Interviewer: Which surface does this minibinder cover on its target, a single-stranded DNA-binding protein from a Deltaproteobacteria bacterium?

Designer: A face made of strands, nearby loops and the C-terminal tail, where nonpolar patches lie beside charged side chains. Every structure and change in binding described here is predicted, not measured.

Interviewer: The target sequence is MSLNKAMLIGHLGQDPEIRYTPMGLPVVNFSIATDEGYLDKEGKRQDRVEWYRVVVFGKVALTCNEFLKKGRQIFVEGRIRTLDFENKIDGRKQRRTEIAASRVQFLGTAPAEGGESDAIEEAVPPSDSEIPF

The 80-residue binder starts as GSPKEELAAVLREALERVDDPELRELARDAIEEVEEDDPYALQGFMFFYSGLLWKGFEDKEVMARLEKAFQAWYEARAAQ

In silico complex, binder last:
């Protein structure tokens, strides 16, 4: 017996983009940024932002696509999946970790972190352009 | 059989045709989740299905049967 659960609060890094599987199921991918900042041993604030990939399927994906915008704060609940695959372009093995959300709850009304996402380009997670849907 | 039983059967057939250890693990998880009515069965199936597409699984007949069985299963869940 094991437990696999992720619960995150963070801000969207970009507007969601809806796609559909070959069989017509809605799919939305997006990334959320979490503030993992801390005080070092000298008491100085160190900034740290972590990015997590989220995938949403079905009816919830439609809701996300309709209402989520870059910078919106959300709660995500789901399970973590990791898949190793071979990149078709160069043959190198790559590892992809995603959170498959079962629940997305919208928080707040103002995207307070929207500008920060634009200002942190190197913190934006890599594109998953190799995903077939 | 029921849509649940049919989806599980097609998942088992797909598992027999997959050599990749990670895809095999995803398939076994999806089968268990579907059979046990796990609330995450949708996500589990989609991880396996997307994995097949990413890794270029080319058995078109098995893919078509997976898609058909999934749709019947998904629609049956939505009606409840």
């Amino acid at each position: 017996m094991s437990l696999n659960k992720a619960m995150l609060i963070g801000h969207l890094g970009q507007d969601p983009e809806i796609r559909y599987t070959p069989m017509g199921l809605p799919v939305v991918n997006f990334s959320i940024a979490t503030d993992e900042g801390y005080l070092d041993k000298e008491g100085k604030r160190q900034d740290r932002v972590e990015w997590y990939r989220v995938v949403v399927f079905g009816k919830v994906a439609l809701t996300c696509n309709e209402f989520l915008k870059k910078g919106r704060q959300i709660f995500v609940e789901g399970r973590i999946r990791t898949l190793d695959f071979e990149n078709k372009i160069d043959g190198r093995k790559q590892r992809r970790t995603e959170i498959a959300a079962s629940r997305v709850q919208f928080l707040g009304t103002a995207p307070a972190e929207g500008g920060e996402s634009d200002a942190i380009e190197e913190a934006v997670p890599p594109s998953d352009s190799e995903i077939p849907f | 059989g029921s849509p649940k039983e049919e989806l599980a059967a097609v998942l088992r057939e797909a598992l027999e045709r997959v050599d990749d250890p990670e895809l095999r693990e995803l398939a076994r998880d999806a089968i268990e989740e579907v059979e046990e009515d796990d609330p995450y069965a949708l996500q589990g199936f989609m991880f396996f299905y997307s994995g097949l597409l990413w890794k270029g699984f080319e058995d078109k007949e098995v893919m078509a049967r997976l898609e058909k069985a999934f749709q019947a299963w998904y629609e049956a869940r939505a009606a409840q």

Take Q43D, in the binder's third helix. Q43 touches target A100 and hydrogen-bonds to the backbone of A101. True or false: the mutation would boost predicted affinity.

Designer: False; predicted affinity goes down, and the model cannot place the binder reliably. Aspartate may be too short to reach that strand. The starting design remains the current lead.

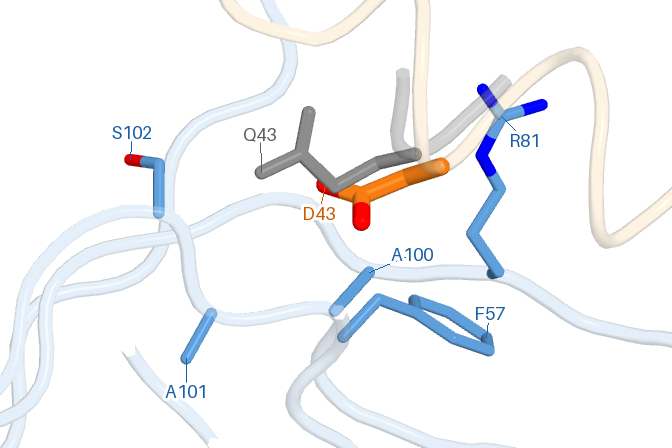
Q43D near target A100, A101 and S102, with the old side chain gray, the new one orange and target residues blue. Each close-up shows one of several predicted models, with close polar atoms joined by dashes; the text counts only contacts that most of the models share.

Interviewer: M46, in the same helix, sits among target M23, L25, F57 and F133. What does M46Y do to modelled binding?

Designer: It weakens it, leaving no dependable docked structure. A rigid ring probably fits this nonpolar cluster less well than flexible methionine.

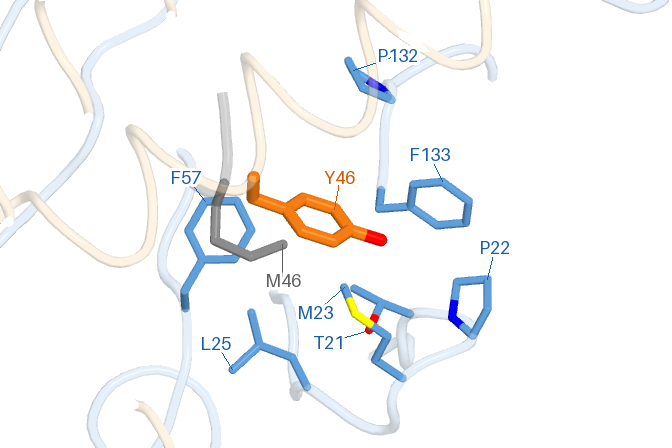
M46Y among target M23, L25, F57 and F133.

Interviewer: Binder F47 lies against target V55, R81, E98 and A100, while Y74, in the fourth helix, meets target L25. Does F47M+Y74Q hold on as well as before?

Designer: No, it is predicted to hold on less well, and its placement is uncertain. Losing two aromatic rings may cost packing, but I cannot separate their effects.

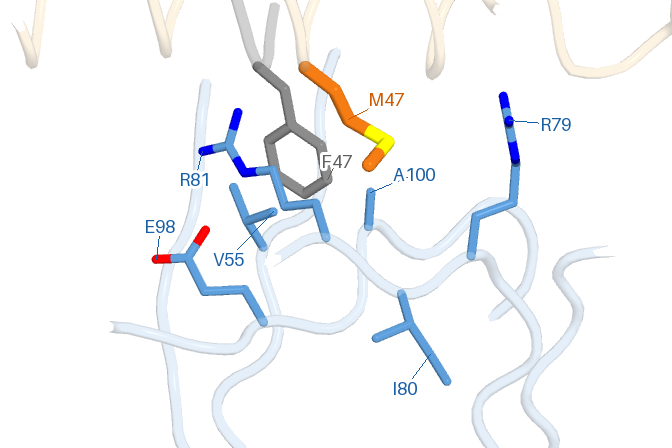
F47M near target V55, R81, E98 and A100.

Interviewer: Y40, in a binder loop, hydrogen-bonds to target K5 and S102 and touches G78 and R79. Does Y40N weaken predicted binding?

Designer: No, it looks unaffected. N40 keeps only target R79. Target R81 loses its salt bridge to binder D29 but gains hydrogen bonds to binder F47's backbone and S50, which may compensate. The ring seems dispensable, though the current lead is unchanged.

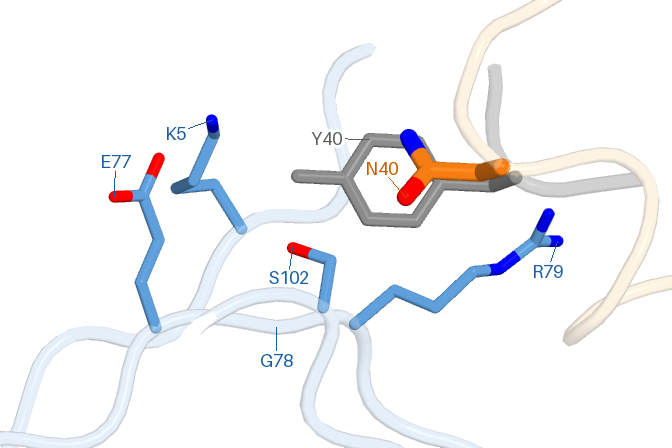
Y40N beside target K5, R79 and S102.

Interviewer: Y40D+Q43E changes that tyrosine along with the glutamine beside target A100 and A101. True or false: it would boost computed affinity.

Designer: True, computed affinity goes up, and this becomes the current lead. D40 only grazes target K5, R79 and S102, while E43 rests against A100 and S102. Binder Y74 gains a hydrogen bond to target K59's backbone. Negative charge plausibly suits the nearby lysine and arginine, with glutamate preserving glutamine's reach, but neither mutation can take sole credit.

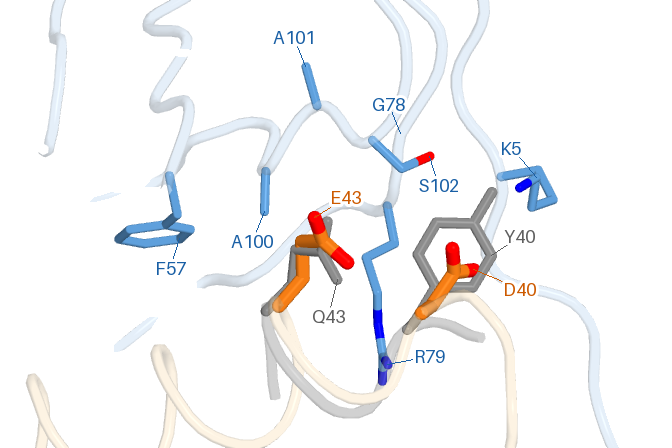
Y40D+Q43E near target K5, R79, A100 and S102.

Interviewer: In the starting model, D29 in the binder's second helix forms a salt bridge with target R81, and E67 in the fourth touches target M23. What does D29N+E67Q do?

Designer: It greatly weakens predicted binding, and no trustworthy complex emerges. Removing two negative charges may reduce attraction to the target's basic residues. The D29 bridge alone is a doubtful explanation, since Y40N loses it without apparent cost.

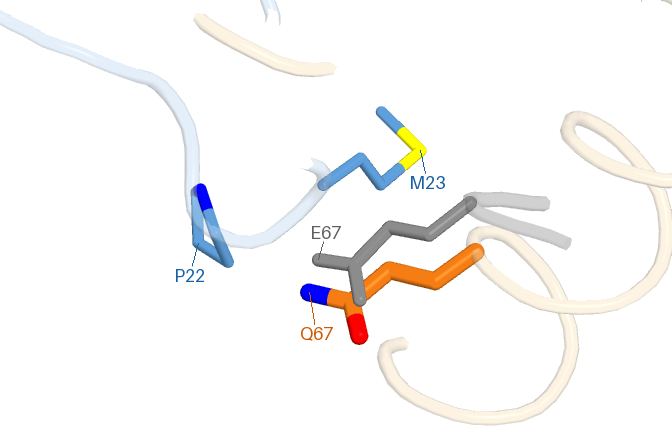
E67Q beside target P22 and M23.

Interviewer: L53, in the binder's third helix, touches P132 and F133 of the target's tail. Does the L53E variant hold on as well?

Designer: No, less well in the prediction. E53 merely brushes target P22, and binder Y49 and W54 also lose tail contacts. A carboxylate is probably a poor partner for those nonpolar rings.

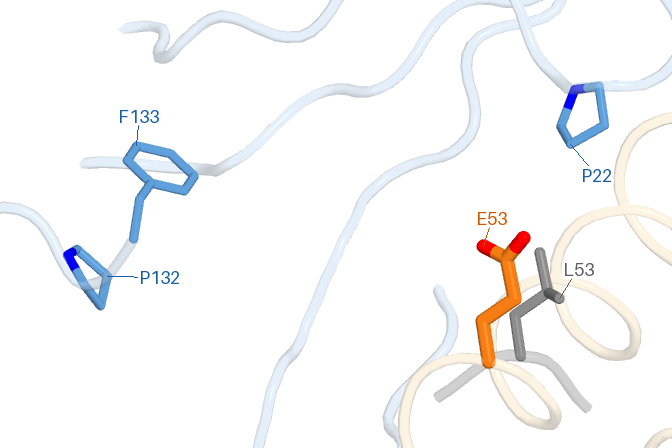
L53E near target P22, P132 and F133.

Interviewer: One turn earlier, binder Y49 lies against target P22, M23 and F133. Does Y49E weaken modelled binding?

Designer: Yes, severely, and the binder's position becomes unclear. The likely cause is trading a broad ring for a charge against a nonpolar patch.

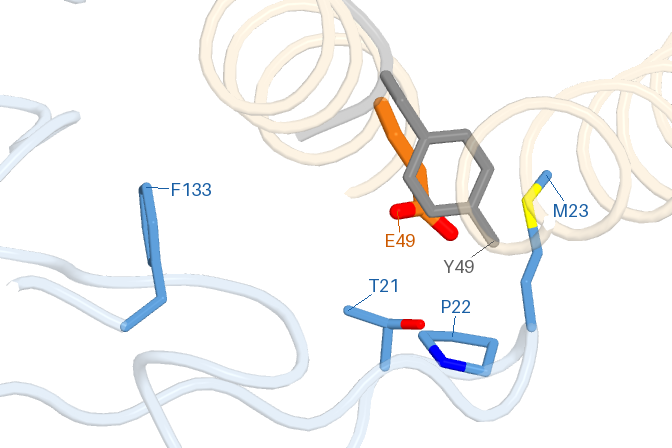
Y49E near target P22, M23 and F133.

Interviewer: Binder E43 touches target A100 and S102, and L53 touches target P132 and F133. True or false: E43M+L53D would raise predicted affinity.

Designer: False; it falls sharply, with no reliable arrangement of the chains. An acid at 53 echoes L53E, and methionine removes a potentially useful charge, but their shares are unknown.

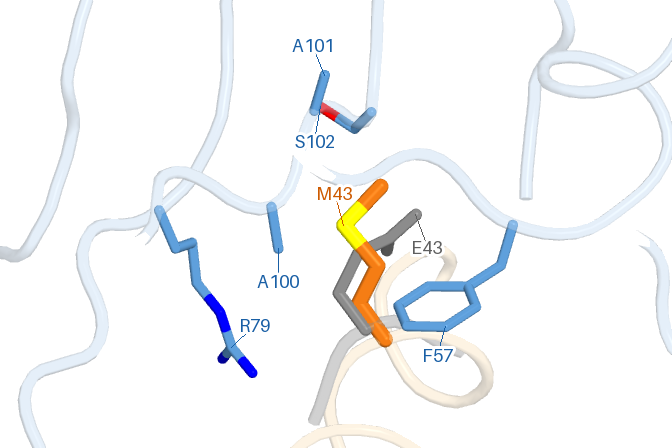
E43M near target F57, A100 and S102.

Interviewer: Binder S50 touches target F133, while G56, in the following loop, has no lasting target contact. What does S50D+G56A do?

Designer: It weakens predicted binding. Neither new residue keeps a stable contact, and binder M46, Y49 and L53 lose contacts with the target's tail. Aspartate may repel that acidic tail, although alanine could also strain the binder's loop.

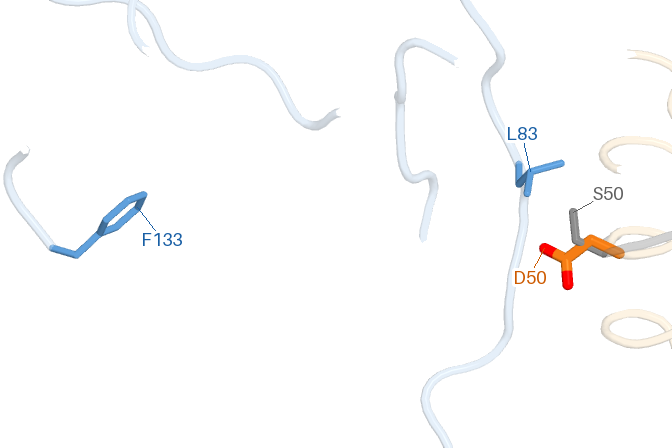
S50D near target L83 and F133.

Interviewer: E43Q+F47N restores the binder's glutamine beside target A100 and S102, and replaces the ring touching target R81, E98 and A100. Does it hold on as well?

Designer: No, it is predicted to hold far less well, and the model finds no convincing fit. I suspect the lost ring, since the starting design docks with Q43, but this pair does not isolate it.

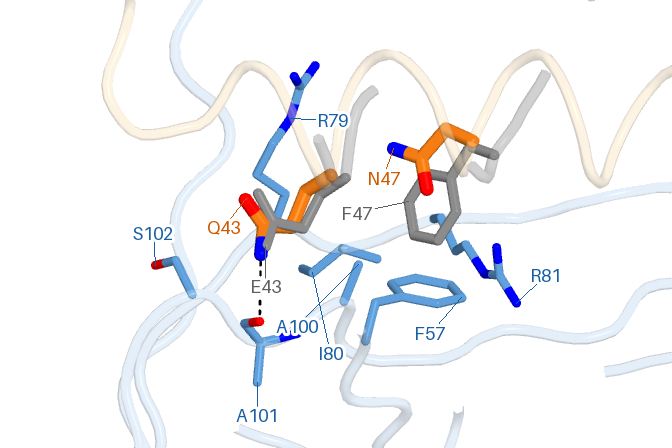
F47N+E43Q near target F57, R81, A100 and S102.

Interviewer: In the binder's fourth helix, F70 covers target M23 and L25, and A78 just reaches target K59. Does F70I+A78V weaken computed binding?

Designer: Yes, it does. I70 keeps only target M23, and V78 has no persistent partner. Some contacts form nearby, but binder L53 and W54 lose others with the tail. Reduced coverage at 70 may be responsible, or two beta-branched residues may unsettle the helix.

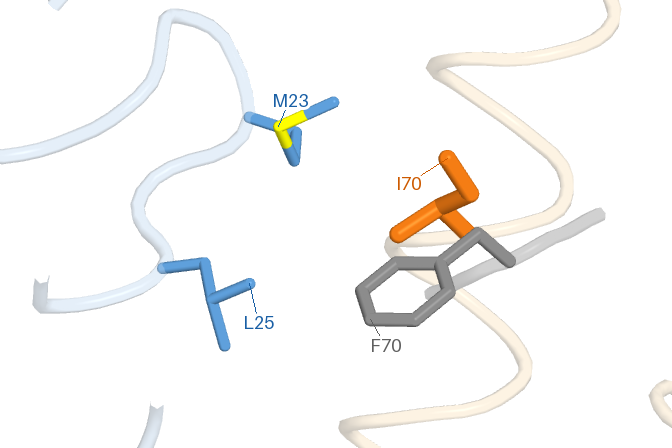
F70I beside target M23 and L25.

Interviewer: F47Y adds a hydroxyl to the binder ring touching target R81, E98 and A100. True or false: it would boost predicted affinity.

Designer: True, it goes up, making this the current lead. Y47 hydrogen-bonds to target E98 and touches V55, R81, T82, L83 and F133. Binder E33 gains a salt bridge to target R81, and binder D38 and D40 to target R79, although binder M46, Y49 and L53 lose target F133. Tyrosine probably works by keeping the ring while giving the glutamate a polar partner.

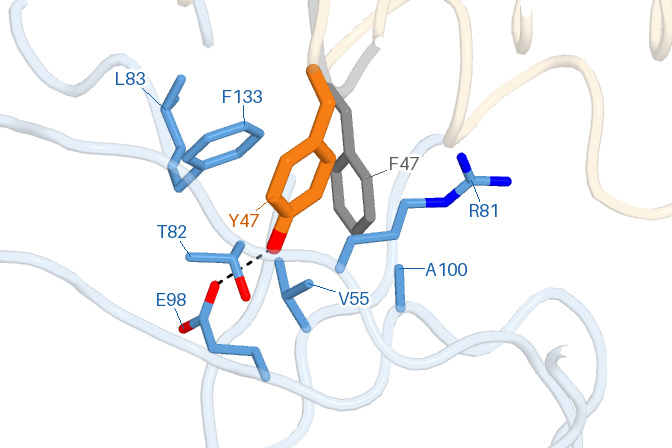
F47Y among target V55, R81, L83, E98 and F133.

Interviewer: W54, at the end of the binder's third helix, now rests on target F85 and E86. What does W54Y do?

Designer: It strengthens modelled binding and is carried into the current lead. Y54 keeps target F85, adds E130 and hydrogen-bonds to the backbone of E86. The smaller ring seems to preserve aromatic contact while placing its hydroxyl within reach of the strand.

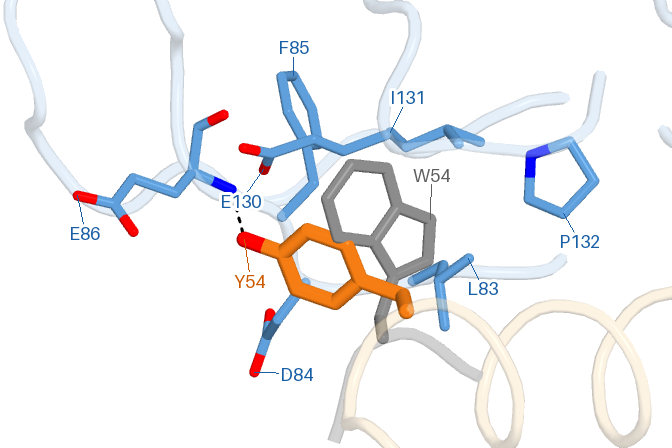
W54Y near target F85, E86 and E130.

Interviewer: E22, in the binder's second helix, touches target D84 and hydrogen-bonds to its backbone, despite their like charges. Does the E22K variant hold on as well?

Designer: No, far less well by prediction, and its docking is unresolved. Charge pairing with target D84 would suggest the opposite. The backbone bond may matter more: glutamate can accept a hydrogen bond from a backbone amide, whereas lysine cannot.

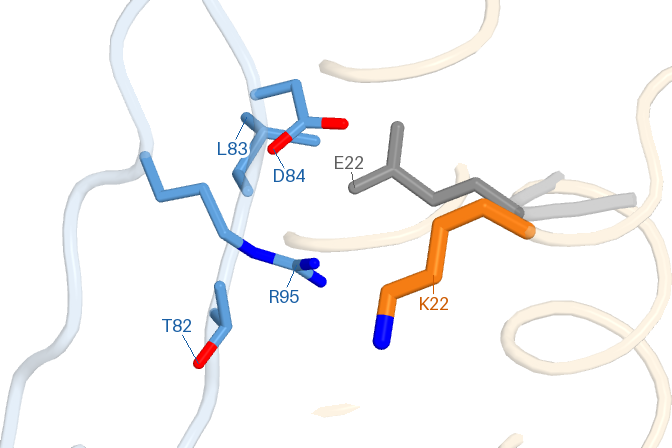
E22K laid onto the earlier design's pose, near target L83, D84 and R95.

Interviewer: Binder D40 now forms a salt bridge with target K5, touches R79, and hydrogen-bonds to S102 and, through its backbone, R81. Does D40T weaken predicted binding?

Designer: Yes, greatly. T40 hydrogen-bonds to target R79 and R81 but loses K5 and S102, and binder E43 also loses target S102. The charge appears valuable in this design, although neutral asparagine is tolerated in the starting one, so threonine's branched shape may matter too.

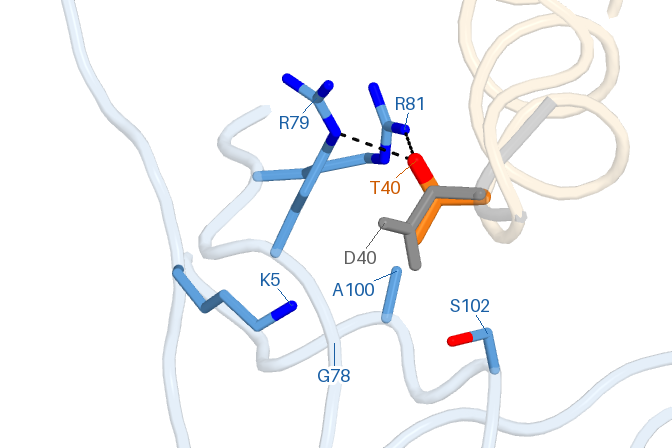
D40T near target K5, R79, R81 and S102.

Interviewer: Binder E22 bonds to target D84's backbone, and E33, in the same helix, forms salt bridges with target R79 and R81. True or false: E22R+E33Y would boost computed affinity.

Designer: False; computed affinity drops steeply. R22 only skims target T82. Y33 touches and hydrogen-bonds to target R79, but both salt bridges are gone. Either loss could contribute, and the result agrees with E22K.

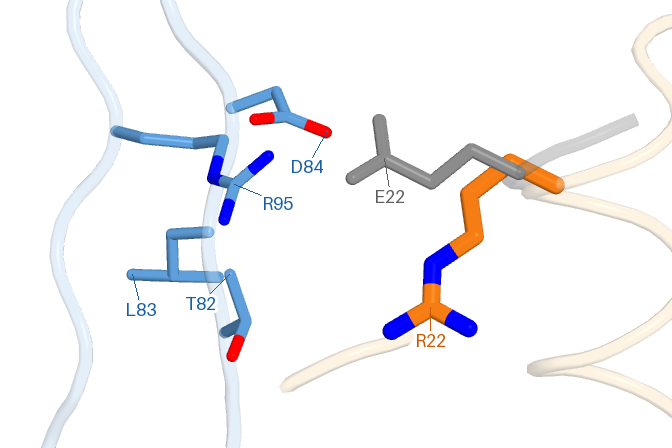
E22R near target T82, D84 and R95.

Interviewer: Which design comes out best overall?

Designer: The one carrying Y40D+Q43E+F47Y+W54Y. It is predicted to bind far better than the start, with a confidently modelled interface. Its sequence is GSPKEELAAVLREALERVDDPELRELARDAIEEVEEDDPDALEGFMYFYSGLLYKGFEDKEVMARLEKAFQAWYEARAAQ

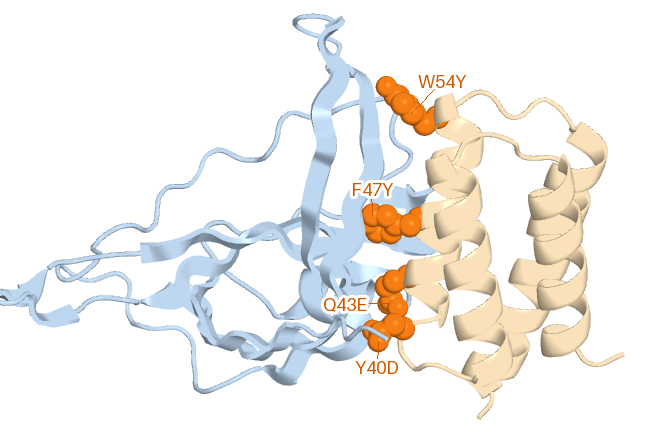
The final complex, with the target pale blue, the binder pale orange and side chains that differ from the start as orange spheres.

Interviewer: So what does this target want from a binder?

Designer: The predictions favor acidic side chains facing its basic patch: binder E33, D38 and D40 around target K5, R79 and R81, with E43 nearby against target A100 and S102. They also favor glutamate at binder position 22, bonding to target D84's backbone.

Tyrosines suit binder positions 47 and 54, where rings meet the strands and hydrogen-bond to target E98 and the backbone of E86. Nonpolar coverage comes from binder M46, Y49, F70 and Y74 around target M23, L25 and F57, and from binder L53 against target P132.

The models argue against acids at binder positions 49 and 53, a positive charge at 22, threonine at 40, aspartate at 43 and tyrosine at 46. More tentatively, because the evidence comes from paired mutations, they favor keeping the rings at 47, 70 and 74, the acids at 29, 33 and 67, and serine at 50.